Scientist: The target is a HicB family protein from Tannerella: MTQIEIILERSKDFWWAYSTNVEGINGGGETEEAARREVLQCIELQKELGNLSAHETYKPVFHYAAVELCAY

The starting antibody Fv, with each chain numbered sequentially, is: VH: QVQLQQSGPRLVRPSQTLSLTCAISGDSIYKSGIYWSWIRQSPSRGLEWLGRTPDSPSGPNDYAVSVKSRITVNPDTSRNQFTLQLNSVTPEDTALYYCARAEKRGPMLTLDYWGQGTLVTVSS VL: QSALTQPASVSGSPGQSITISCTGTSSDVRLVNFVTWYQQHPDKAPKVLLYYGYKRPSGVSSRFSGSKSGNTASLTISGLQAEDQADYHCSSYLRFIGHVFGGGTKLTVL

Colleague: All structures and binding effects here are inferred by computation, not observed.

Scientist: What does heavy R105E/light F96S do? Heavy Arg105 rests against target Lys12, and light Phe96 grazes target Glu23.

Colleague: This mutant is predicted to bind far more tightly and becomes the working design. Heavy Glu105 lies against target Trp16 and hydrogen-bonds to it, while light Ser96 bonds to target Glu23 through both backbone and side chain. A hydroxyl probably suits that carboxylate better than a phenyl ring, though either change could drive the gain.

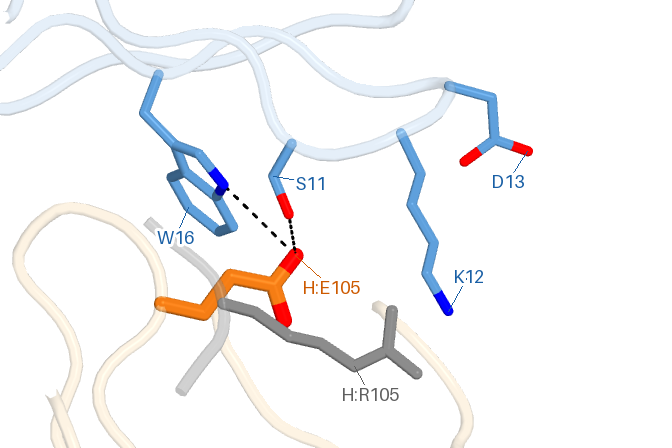
Heavy R105E near target Lys12 and Trp16, with the old side chain gray, the new one orange and target residues blue. Only one of the repeated predictions is pictured each time, with dashes for its possible hydrogen bonds; the text goes by what most predictions agree on, which may be fewer bonds.

Scientist: And heavy G106E/light V29A? The glycine brushes target Glu9, Trp16 and Tyr18, and the valine contacts target Leu49.

Colleague: That is predicted to be very damaging, and no reliable pose emerges. Glutamate may crowd the site, while alanine offers less hydrophobic surface.

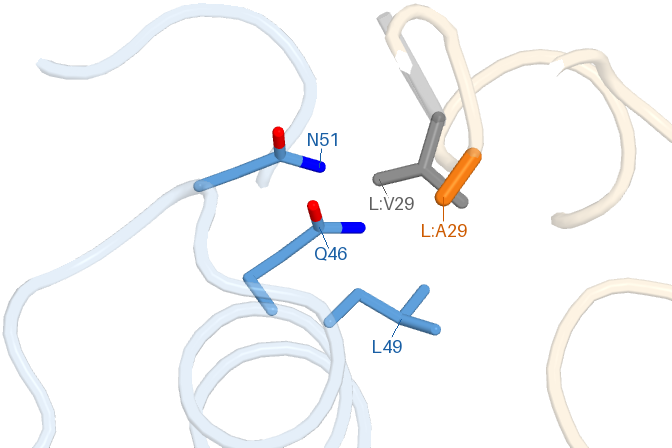
Light V29A beside target Gln46, Leu49 and Asn51.

Scientist: Heavy Pro107 sits against target Trp16, Tyr18 and Asn26. What about heavy P107I/light V29T, changing that valine too?

Colleague: It is expected to reduce affinity sharply. Isoleucine keeps proline's partners and threonine hydrogen-bonds to target Gln46 instead of contacting Leu49, but the pose shifts and heavy Glu105 leaves target Trp16. Proline's rigidity or valine's hydrophobicity may be missed.

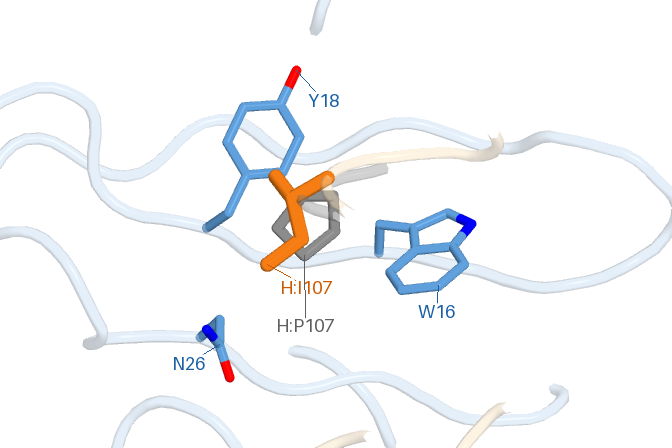
Heavy P107I with target Trp16, Tyr18 and Asn26.

Scientist: Heavy G106M/light R95K alters the glycine and an arginine whose backbone hydrogen-bonds to target Glu23. How does it fare?

Colleague: It is predicted to bind far more weakly, with no dependable placement. Lysine could make the same backbone bond, so methionine's bulk is the likelier cause.

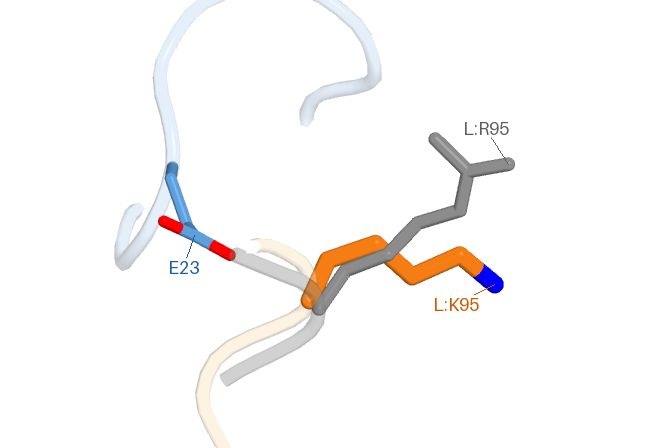
Light R95K near target Glu23, overlaid on the working design's pose.

Scientist: What of heavy G106K/light R30T? Light Arg30 forms a salt bridge with target Glu23 and touches Gly24.

Colleague: A large loss of affinity is expected, and the pose is uncertain. Lysine may not fit where glycine did, and threonine cannot form the salt bridge.

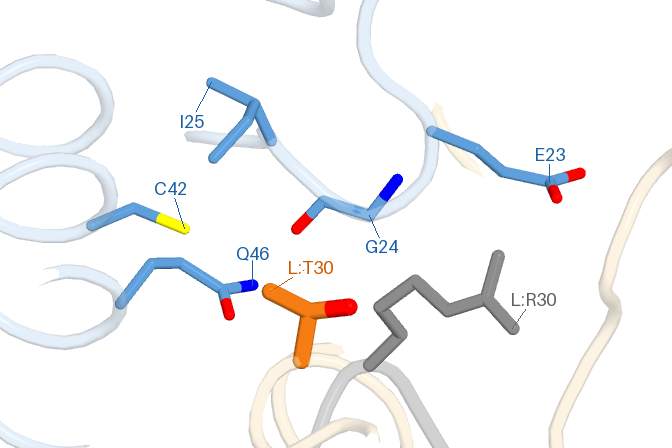
Light R30T near target Glu23 and Gly24, overlaid on the working design's pose.

Scientist: How about light F34D/Y52N? The phenylalanine touches target Asn26. The tyrosine covers target Phe14, Trp16, Gly27 and Gly28, hydrogen-bonding to both glycine backbones and to target Glu38.

Colleague: This pair is predicted to be severely damaging. Light Asn52 retains only target Trp16, which light Asp34 just grazes, and light Arg30 loses its salt bridge. Asparagine probably cannot cover this strand surface as tyrosine does, and aspartate's charge may be costly to bury.

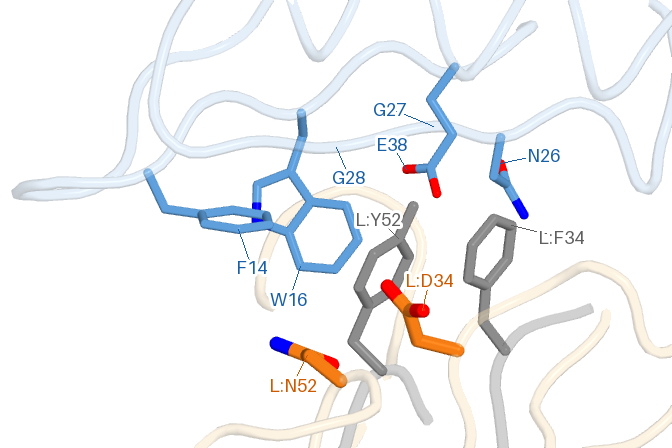
Light F34D/Y52N facing target Phe14, Trp16, Asn26 and Glu38.

Scientist: Light Tyr54 skims target Phe14, and light Leu94 leans on target Glu23. What happens with light Y54A/L94I?

Colleague: The mutant is predicted to bind more weakly. Isoleucine keeps leucine's contact, but alanine has no lasting partner. Light Tyr52 loses target Phe14, suggesting light Tyr54 helps position it, and contacts gained elsewhere apparently do not compensate.

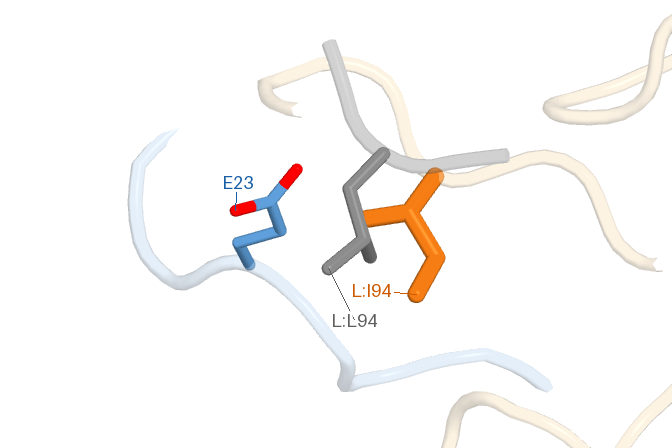
Light L94I beside target Glu23.

Scientist: And heavy G106Y/light V29D, at the glycine near target Trp16 and the valine on target Leu49?

Colleague: Much weaker binding is predicted, without a trustworthy pose. The ring may crowd the target, and aspartate is a poor partner for leucine.

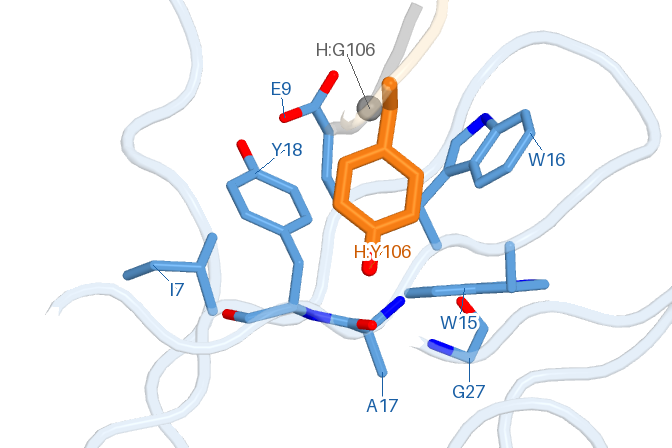
Heavy G106Y near target Glu9, Trp16 and Tyr18, overlaid on the working design's pose.

Scientist: Consider light F34H/K55L. The phenylalanine meets target Asn26, and the lysine lies along target Phe14 and Trp16.

Colleague: It is expected to enhance affinity and becomes the working design. Both positions keep their partners, while heavy Glu105 trades its hydrogen bond to target Trp16 for a salt bridge with Lys12. Leucine plausibly suits the aromatic patch, and histidine the polar asparagine, but their contributions cannot be separated.

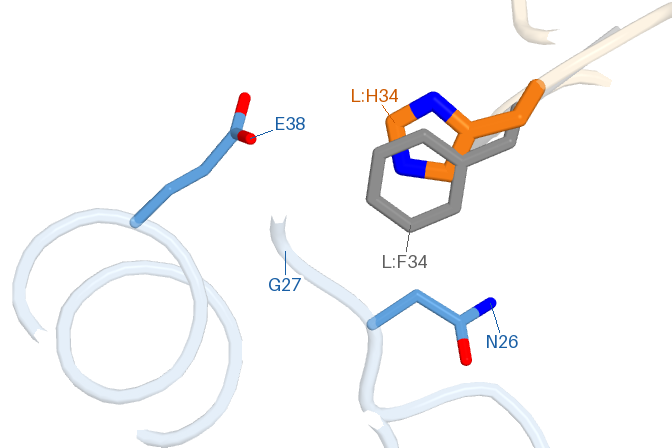
Light F34H with target Asn26, Gly27 and Glu38.

Scientist: What about heavy P107V/light L55N? Both old residues contact target Trp16, the proline also reaching Tyr18 and Asn26, and the leucine Phe14.

Colleague: That is predicted to be highly damaging, leaving the pose unresolved. Valine may loosen the loop, while asparagine brings a polar amide to a hydrophobic patch.

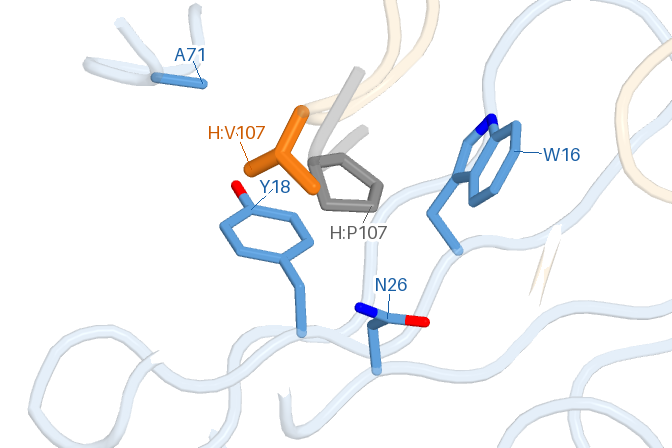
Heavy P107V beside target Trp16, Tyr18 and Asn26.

Scientist: And heavy G106M/P107W, changing both residues that sit by target Trp16 and Tyr18?

Colleague: Affinity is expected to fall steeply, and no convincing pose appears. Two large side chains probably overfill the space or distort the loop.

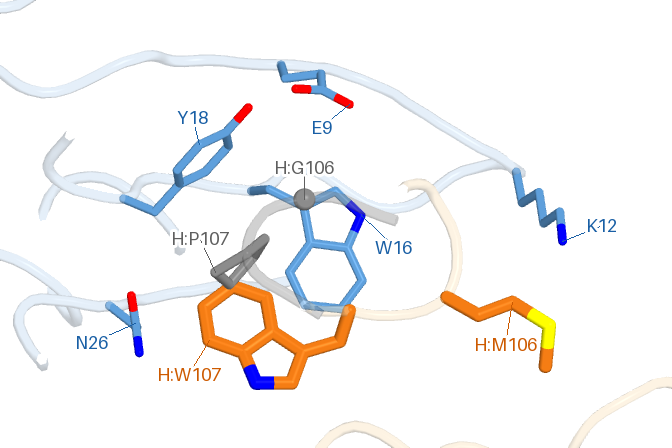
Heavy G106M/P107W near target Trp16 and Tyr18, overlaid on the working design's pose.

Scientist: Light R30G/L94Y replaces two partners of target Glu23. What follows?

Colleague: It is predicted to be tolerated, with no clear gain, so the working design stays. Glycine only brushes target Gly24 and Gln46, tyrosine skims Glu23, and heavy Glu105 regains its hydrogen bond to target Trp16. The lost salt bridge may contribute little.

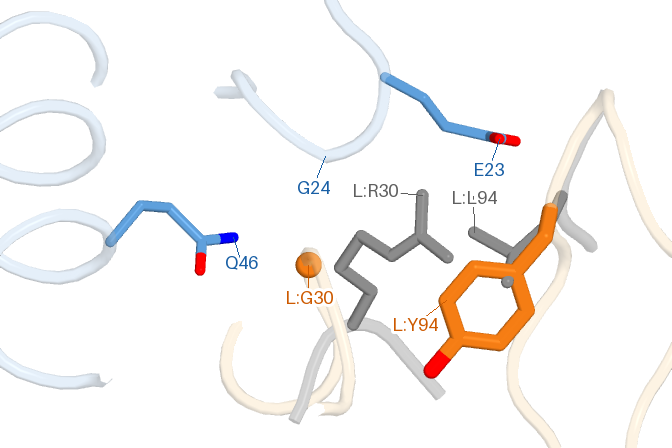
Light R30G/L94Y with target Glu23, Gly24 and Gln46.

Scientist: How does heavy P107A/light Y54N compare? The proline touches target Trp16, Tyr18 and Asn26, and the tyrosine just reaches target Phe14.

Colleague: It is expected to reduce affinity. Alanine keeps only target Tyr18, and asparagine makes no persistent contact. A looser loop or the missing tyrosine ring could be responsible.

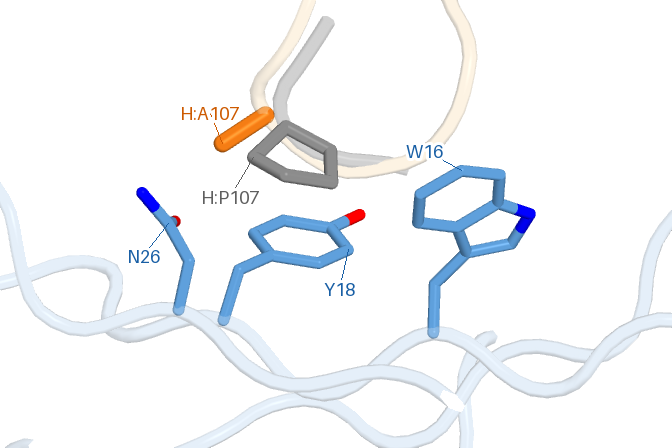
Heavy P107A facing target Trp16, Tyr18 and Asn26.

Scientist: And heavy L111F/light R30G? The leucine has no stable target contact, while the arginine pairs with target Glu23.

Colleague: Predicted binding is about the same, so neither change is kept. Neither new residue engages the target steadily, though heavy Glu105 and Gly106 gain contacts that might offset the missing salt bridge.

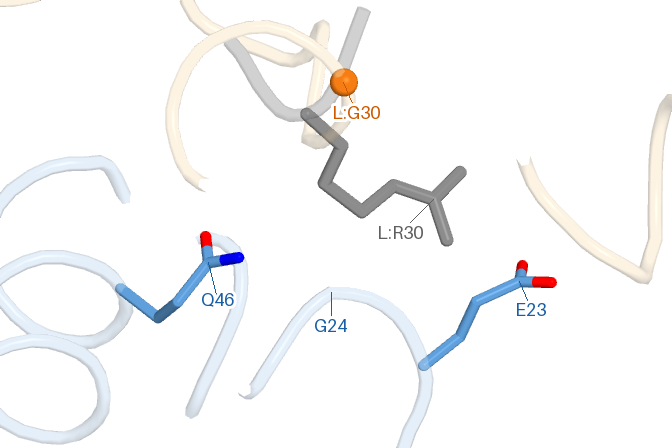
Light R30G near target Glu23, Gly24 and Gln46.

Scientist: What about heavy G106F/light Y52V? The glycine skims target Glu9, Trp16 and Tyr18. The tyrosine spans target Phe14, Trp16, Gly27 and Gly28 and hydrogen-bonds to Glu38.

Colleague: This mutant is predicted to bind far more weakly and has no reliable pose. Phenylalanine probably lacks room, and valine can supply neither tyrosine's broad ring nor its hydroxyl.

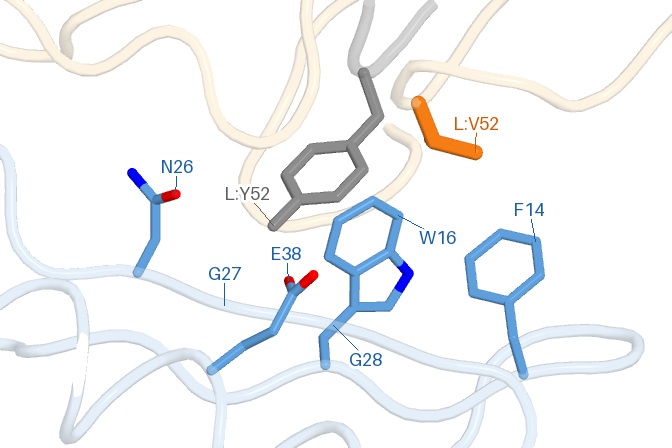
Light Y52V facing target Phe14, Trp16, Gly28 and Glu38.

Scientist: Light R30G/N33S changes the arginine paired with target Glu23 and an asparagine lightly touching target Gly24, Asn26 and Cys42. What is the effect?

Colleague: Affinity is expected to hold level, and the working design stands. Glycine grazes target Gln46 and Asn51, and serine finds no regular partner. Neither original side chain seems essential here.

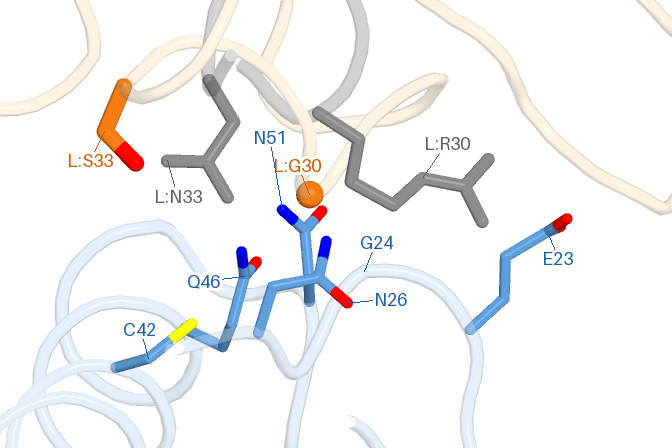
Light R30G/N33S with target Glu23, Gly24 and Asn26.

Scientist: And heavy E105V/light H34T? The glutamate hydrogen-bonds to target Ser11, forms a salt bridge with Lys12 and rests on Trp16. The histidine meets target Asn26.

Colleague: The pair is predicted to be advantageous, and both changes enter the working design. Valine lies against target Lys12 and Trp16, threonine keeps target Asn26, and light Asn33 gains a hydrogen bond to that residue. Valine may suit the nonpolar parts of lysine and tryptophan, and the smaller threonine may give its neighbor room, but neither effect is isolated.

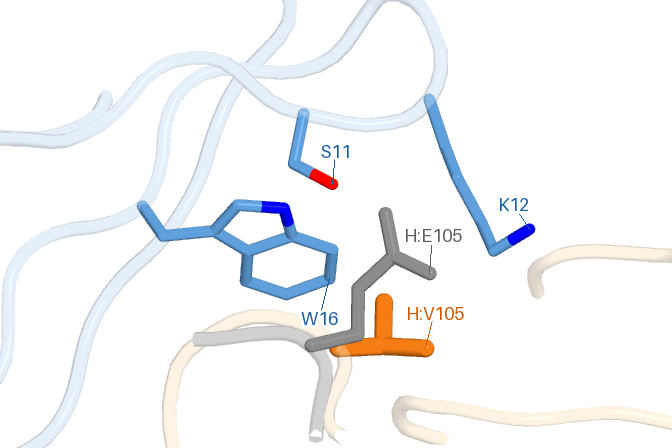
Heavy E105V beside target Ser11, Lys12 and Trp16.

Scientist: Which design comes out best?

Colleague: The one carrying heavy R105V and light F34T/K55L/F96S, predicted to bind far more tightly than the start: VH: QVQLQQSGPRLVRPSQTLSLTCAISGDSIYKSGIYWSWIRQSPSRGLEWLGRTPDSPSGPNDYAVSVKSRITVNPDTSRNQFTLQLNSVTPEDTALYYCARAEKVGPMLTLDYWGQGTLVTVSS VL: QSALTQPASVSGSPGQSITISCTGTSSDVRLVNTVTWYQQHPDKAPKVLLYYGYLRPSGVSSRFSGSKSGNTASLTISGLQAEDQADYHCSSYLRSIGHVFGGGTKLTVL

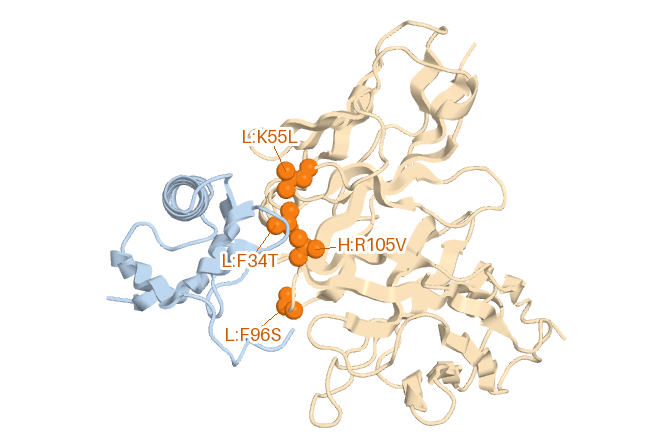
The whole final complex, with the target pale blue, the binder pale orange and side chains that differ from the start as orange spheres.

Scientist: So what does this target want from a binder?

Colleague: The predictions favor covering the aromatic strand surface of target Phe14, Trp16 and Tyr18. In CDR-H3, that means tiny heavy Gly106 and rigid Pro107, flanked by hydrophobic Val105 and Met108. In CDR-L2, it means the ring and hydroxyl of light Tyr52, supported by Tyr54 and nonpolar Leu55. Small, neutral polar residues appear to suit the adjoining loop, with light Thr34 on target Asn26 and light Ser96 on target Glu23. Light Val29 gives target Leu49 a hydrophobic partner, whereas light Arg30's salt bridge looks dispensable.

The predictions argue against any side chain at heavy 106, replacing heavy Pro107 or light Val29, and shrinking light Tyr52 or Tyr54. Because every mutant pairs two changes, each single-position preference remains an inference.